# Binding the helical face of Mini-ribonuclease 3

An arginine on the surface of Mini-ribonuclease 3 from Bacillota sits beside an exposed patch of valine and isoleucine, offering a binder charge and hydrophobic surface side by side. Here an 87-residue minibinder is mutated against this largely helical site. None of these binders has been made or assayed, so all structures and binding effects are predictions.

Target sequence: MNESGNVLAFIGDAVLSLQVREYLVSKGVSQLSRLQQQSTRFVSASAQAEFMVSLIESDLLNETEVNVYKRGRNAKSKSVAKNADVITYRIATGFEALWGYLYLEGHHKRLDQLWSEFIKKVESQ

Starting binder: GVDELRDLIAEFRDILANIGDSEELQQRAIDVFAAIEDEYDALADAGEVDDEVLDLFADVAEEADDNLGLPEVRYYIRRIRRARARQ

Structure prediction before any mutation:
Amino acid sequence: MNESGNVLAFIGDAVLSLQVREYLVSKGVSQLSRLQQQSTRFVSASAQAEFMVSLIESDLLNETEVNVYKRGRNAKSKSVAKNADVITYRIATGFEALWGYLYLEGHHKRLDQLWSEFIKKVESQ
Amino acid sequence: GVDELRDLIAEFRDILANIGDSEELQQRAIDVFAAIEDEYDALADAGEVDDEVLDLFADVAEEADDNLGLPEVRYYIRRIRRARARQ
């Protein structure tokens, strides 16, 4: 996959959002306002960055996956959200690039594995 | 080469010394660290990573973790330790 880190993150954002929405519906959350409120715990830049840190610390990623994360982290952005720490935003973009990569390359079992770890981490907080 | 790596590391350290709460310097620090990573990878691809280069990179990676919170320090340190253990 030769897509830029920004393009990979663009895809990964959508994939993660869909997974979160499907998860919350599967847990019985049926009111739209509660779906929106609870989804924030999962899709925030801080949640993504904290999980990415935990993946690196646990030595769960192979070299290709670390390199894809770096492509997203190192991608140039012309704007930085005023409410987000610069470093947190960069790490979160790298996480989304990894997610987009796994999806576009068809690594569905790997994506499911990491998704399970993500849910465990967020739900334990 | 190694001289380019040293120059980038010196630039990185200068940014960190002046960084404070500056968003501009935080962005520059991450960008310079990315250039350090690229130069290290180029040396590795060329077979030019000796103990000096490993030490330079390990030190700056720890500085990046300590000062910026970049998580890949542990990944790099583990790989360096494995490489040395094979010798």

Binder helix 2 runs past target V86, I87 and R90 toward R73 and K70. Binder helix 4 meets target I56 and V66 and the acidic E57, D59 and E63. Each mutant is made from, and compared with, the current lead, meaning the best design so far.

## The two contact helices

R74→N replaces a helix 4 arginine that lies against target E57 and forms a salt bridge with it. Relative to the starting design, the mutant is predicted to be a poorer binder. It has no reliable bound pose, so one can only suggest that short, polar asparagine replaces neither the charge nor the nonpolar stem of arginine.

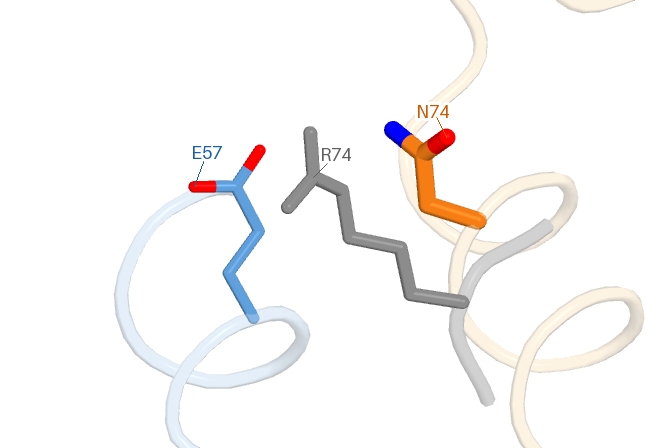
R74→N near target E57, with the old side chain in gray, the new one in orange and the target in blue. The close-ups each come from a single predicted structure, whose polar contacts are dashed; the description keeps to bonds found in a majority of the models.

Q27→D alters a helix 2 glutamine that touches target V86 and hydrogen-bonds to R90. The mutation is predicted to improve binding, and the mutant becomes the current lead. D27 stays against V86 and engages R90 through a salt bridge and a backbone hydrogen bond. Pairing with the arginine's charge probably outweighs the accompanying loss of the bridge from binder D41 to target K70.

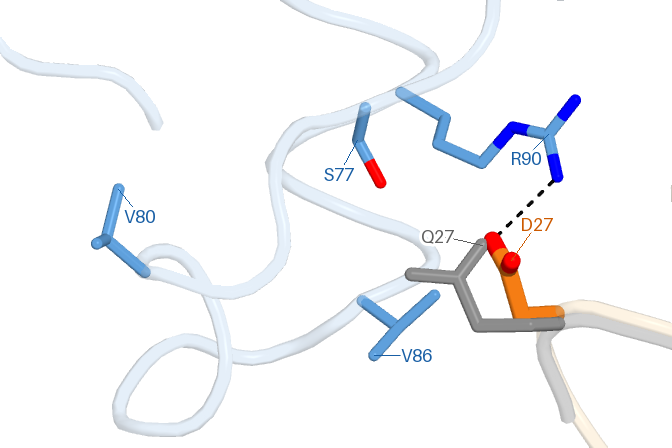
Q27→D among target S77, V80, V86 and R90.

Y75→W enlarges a helix 4 ring that rests on target V66. Modelled binding is higher, and this mutation is also carried forward. The tryptophan touches target E63 as well as V66, and the bridge from binder D41 to target K70 returns. The broader ring likely covers this surface more fully.

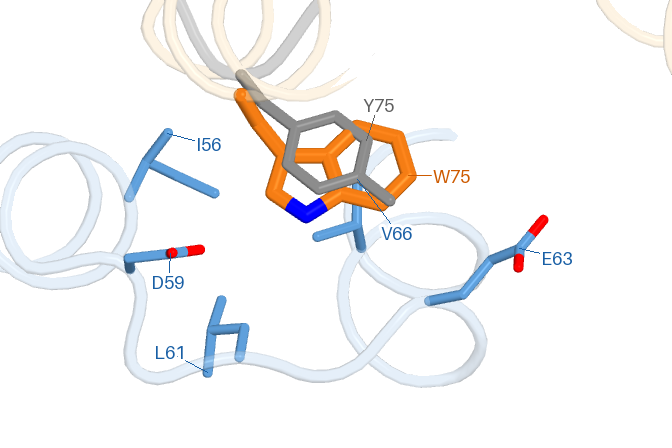
Y75→W with target I56, D59, L61, E63 and V66.

## Around target I87 and R90

I30→L + Y76→K changes an isoleucine nestled against target I87 and R90 and a tyrosine hydrogen-bonded to target K70. The double mutant is expected to bind far worse, and no dependable pose emerges. Leucine branches differently, and the new lysine could repel K70, but the two effects cannot be separated.

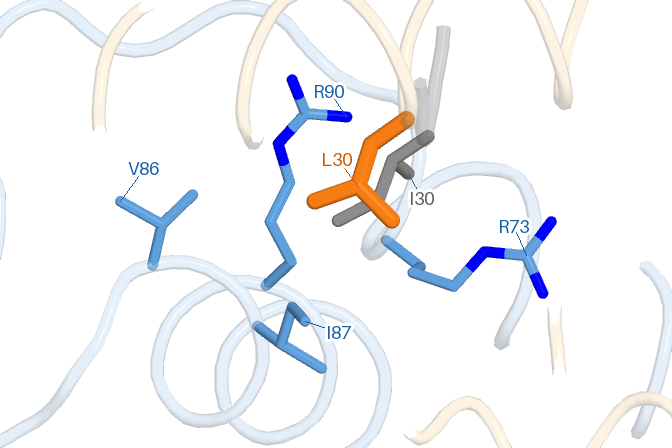
I30→L beside target R73, V86, I87 and R90.

L70→F modifies a binder loop residue that only grazes target R73 and I87. The predicted interaction weakens greatly. Phenylalanine does settle against I87, but binder D27 loses its backbone hydrogen bond with target R90, and binder P71 leaves target Y69. The ring may gain its contact by displacing its neighbors.

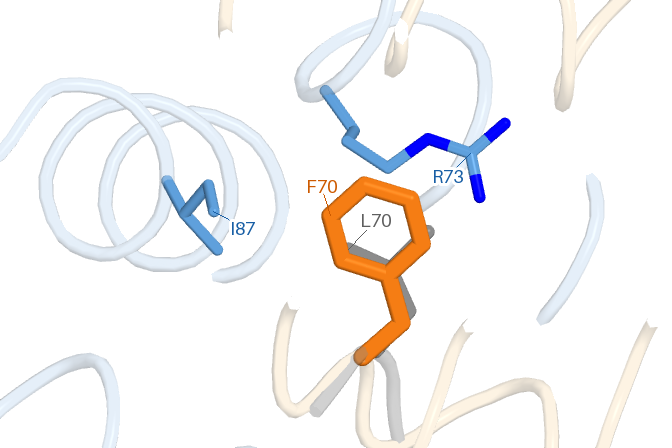
L70→F near target R73 and I87.

D31→E lengthens a helix 2 acid that bridges to target K76 and R90. Compared with the current lead, this is a much poorer binder in the model. Glutamate keeps those bridges and binder A34 comes against target N74, but the backbone hydrogen bond between D27 and R90 is again lost. The extra methylene may disturb the fit around the arginine.

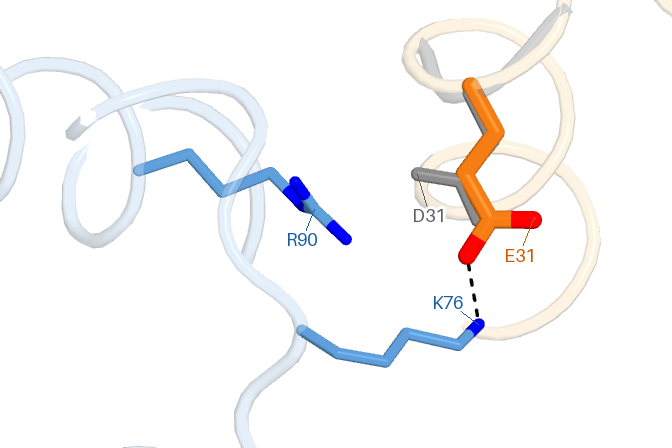
D31→E with target K76 and R90.

Q26→W + L68→Y puts aromatic rings in place of a glutamine that brushes target V86 and I87 and a helix 3 leucine that leans on I87. The pair is predicted to make binding far worse. Both rings touch I87, and W26 also reaches target N83, yet the same D27 backbone bond disappears. Crowding is plausible, though neither ring can be singled out.

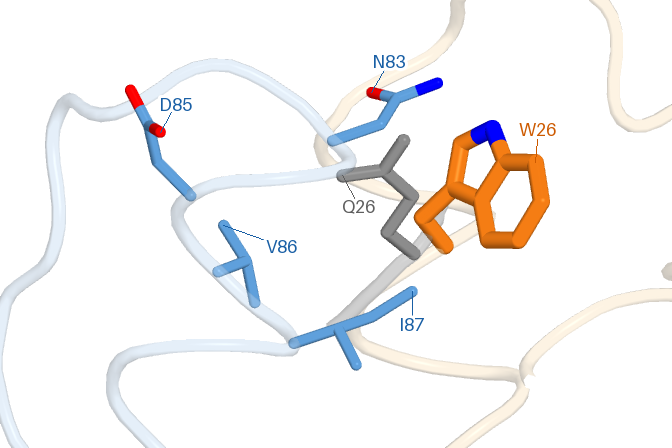
Q26→W beside target N83, D85, V86 and I87.

A34→G removes a helix 2 methyl group at the fringe of target R73 and N74. Computed binding is lower. Glycine is just as marginal a contact, so the interface offers no explanation. Its low helix propensity may be a cost in this background.

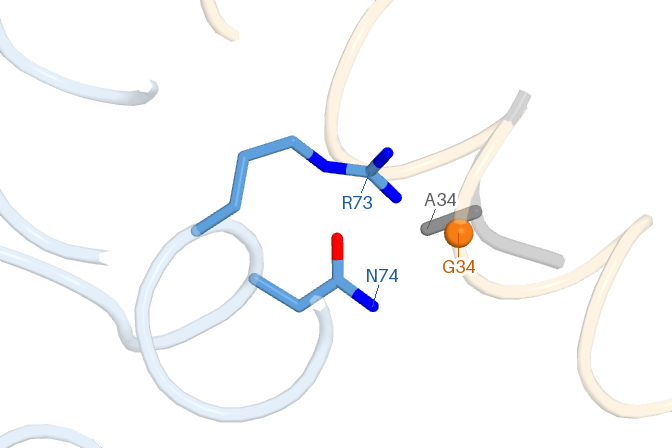
A34→G opposite target R73 and N74.

## The acidic edge and target K70

R78→N shortens a helix 4 arginine that lies along target D59, pairs with its charge and hydrogen-bonds to the backbone of target I56. The mutant is expected to bind less well. N78 makes no lasting contact, although binder W75 gains contact with I56 and a hydrogen bond to the backbone of target L61. Asparagine apparently lacks the reach and charge needed here.

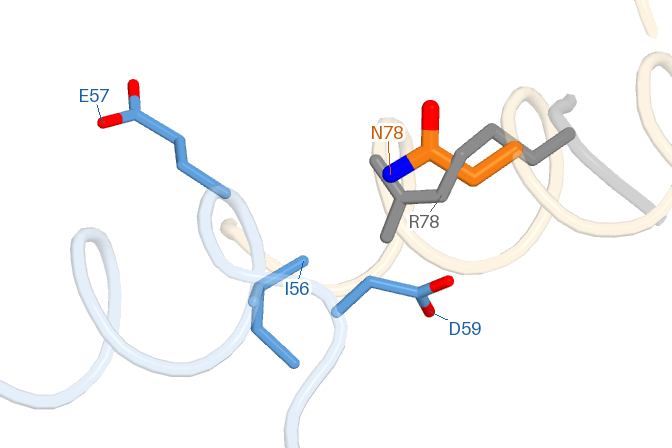
R78→N with target I56, E57 and D59.

R79→K swaps the basic side chain at a position that, in the current lead, scarcely reaches target E63. The swap weakens the predicted interaction. Lysine nevertheless forms a salt bridge with E63, so the contacts do not account for the decline.

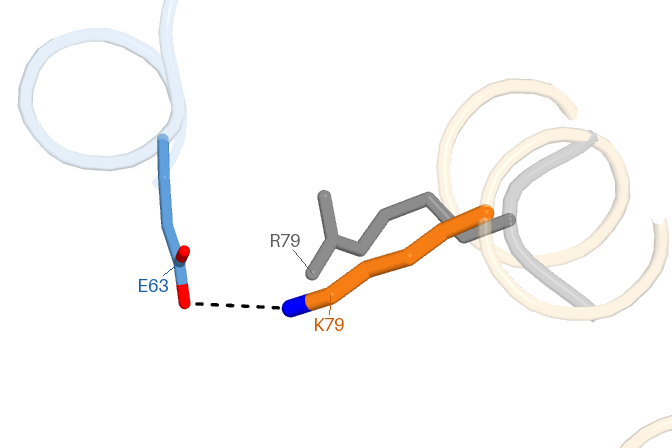
R79→K near target E63.

D41→G removes the helix 2 carboxylate paired with target K70. Against the current lead, the mutant is modelled as a far poorer binder. Glycine has no stable contact with the target, and a new contact between binder W75 and target I56 does not compensate. Both the lost charge and a more flexible helix may contribute.

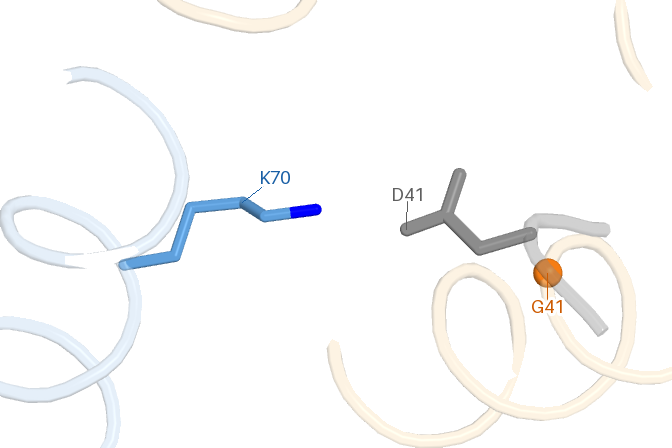
D41→G opposite target K70.

R74→L puts a hydrophobic residue in place of the arginine bridged to target E57. It is predicted to bind better and becomes the current lead. Leucine lies against target I56 and E57, while binder W75 gains contact with I56 and binder R78 hydrogen-bonds to the E57 backbone. Taken with the asparagine mutant, this suggests that nonpolar surface matters more than charge at position 74.

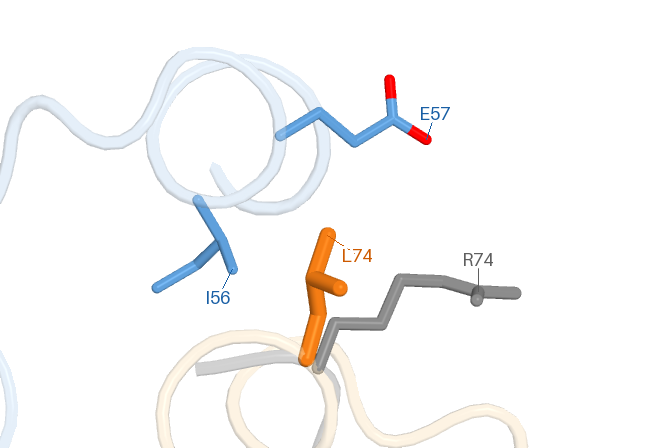
R74→L beside target I56 and E57.

W75→Y + R78→H changes neighboring contacts on helix 4. The tryptophan covers target I56, E63 and V66 and bonds to the L61 backbone, while the arginine holds target D59 and the backbones of I56 and E57. Predicted binding is much lower, and the model finds no convincing pose. A smaller ring and a shorter, mostly neutral side chain could each be responsible.

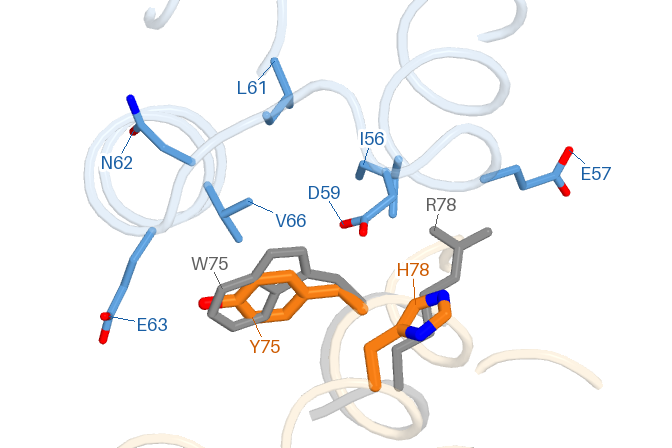
W75→Y + R78→H facing target I56, E57, D59, L61, N62, E63 and V66.

## Along helix 2 and the far end of helix 4

A34→G + L43→M combines the glycine substitution at the fringe of target R73 and N74 with a change at a helix 2 leucine that has no regular target contact. The mutant is expected to bind better and takes over as the current lead. G34 remains peripheral and M43 does not engage the target, so contacts leave the gain unexplained. A34→G alone was unfavorable, but that was before L74 was introduced, and L43→M is never tried alone, so neither can take the credit.

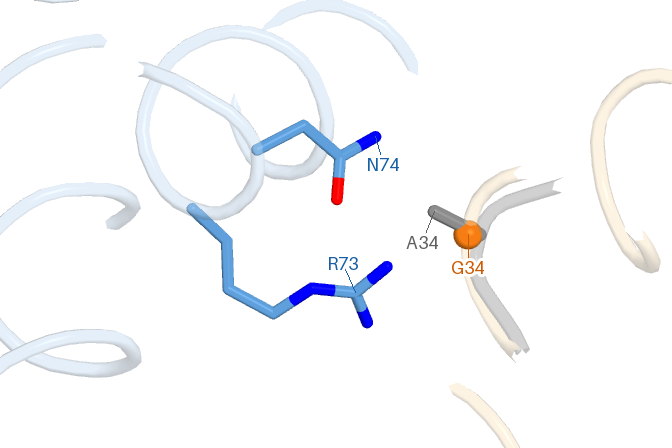
A34→G shown with target R73 and N74.

D41→E + R79→Q alters the aspartate paired with target K70 and the arginine now paired with target E63. Together they sharply weaken the modelled interaction. E41 keeps its salt bridge, whereas Q79 has no persistent contact. This mutant alone cannot show which change matters.

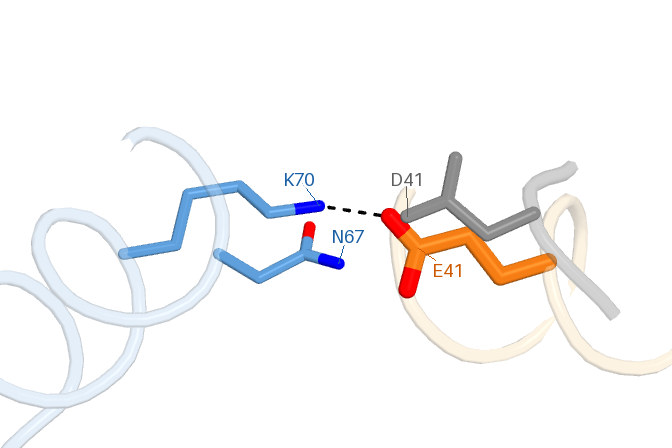
D41→E near target N67 and K70.

A83→I adds bulk at a helix 4 position with no sustained target contact. The result is a roughly equivalent binder in the model, and the current lead is retained. Isoleucine also stays clear of the target, which probably explains the indifference.

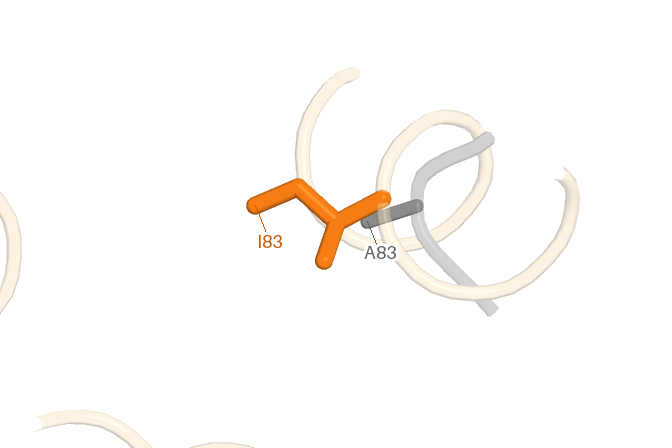
A83→I, with no target residue close enough to be drawn.

R79→Q, now alone, replaces the arginine bridged to target E63. Predicted binding is about the same, and the mutation is not kept. Glutamine gives up the contact, so the bridge seems dispensable. This points to D41→E, alone or in combination, as the source of the earlier double mutant's decline. Position 41 may need aspartate's length as well as its charge.

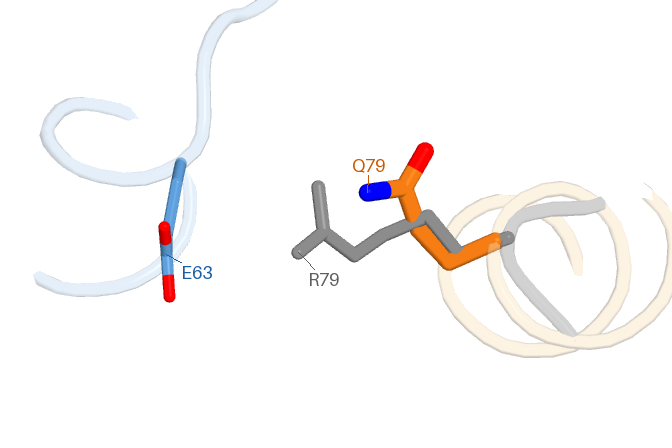
R79→Q near target E63.

G34→F + R82→K changes the glycine skirting target R73 and N74 and an arginine bridged to target D59. Computed binding is far lower, with no trustworthy pose. The ring may not fit between the helices, or lysine may pair less well with D59, and the mutant does not distinguish these explanations.

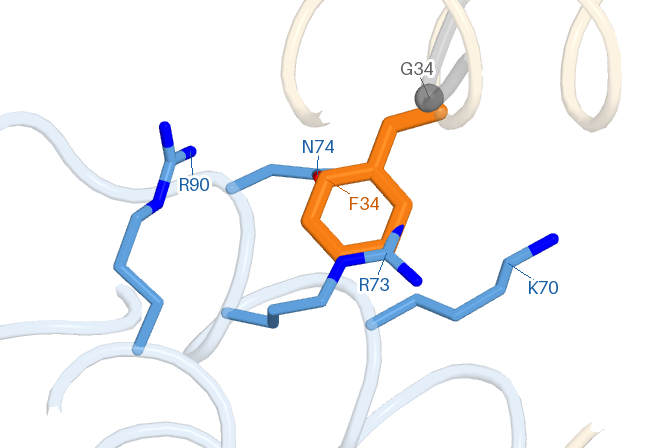
G34→F laid onto the earlier design's pose, with target K70, R73, N74 and R90.

## The assembled interface

The best design carries Q27→D + A34→G + L43→M + R74→L + Y75→W. It has a confidently modelled interface and is predicted to bind far better than the starting design.

Final binder: GVDELRDLIAEFRDILANIGDSEELQDRAIDVFGAIEDEYDAMADAGEVDDEVLDLFADVAEEADDNLGLPEVLWYIRRIRRARARQ

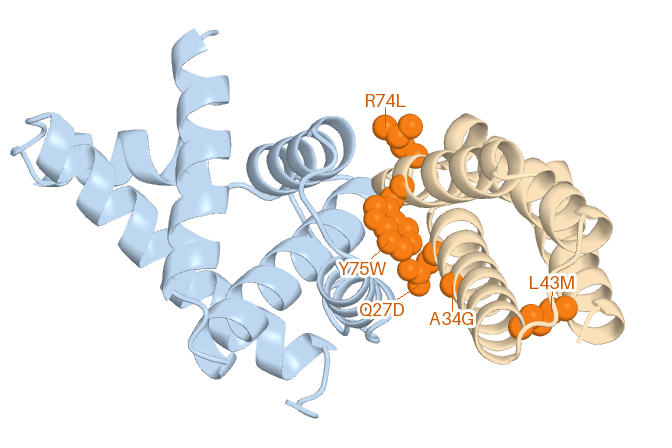
The final complex, with the target in pale blue, the binder in pale orange and side chains that differ from the start as orange spheres.

## What the target asks of a binder

On helix 2, the predictions favor short acids facing the target's basic residues: D27 and D31 at R90, and D41 at K70. Binder E37 and E72 also pair with target R73, although neither is varied here. Binder I30 and L68 cover target I87, and binder P71 fits against target V53, Y69 and I91.

On helix 4, the predictions favor hydrophobic cover for target I56 and V66, supplied by leucine at 74 and tryptophan at 75. Position 78 suits a long, basic side chain that reaches both target D59 and the nearby backbone, with binder R82 also pairing with D59. Position 79 tolerates glutamine though lysine fares worse, and position 83 tolerates isoleucine.

The models argue against added aromatic bulk around target I87, glutamate at binder positions 31 and probably 41, glycine at 41, and asparagine at 74 or 78. They favor preserving the backbone hydrogen bond between binder D27 and target R90, whose loss accompanies several large predicted declines even when new contacts appear.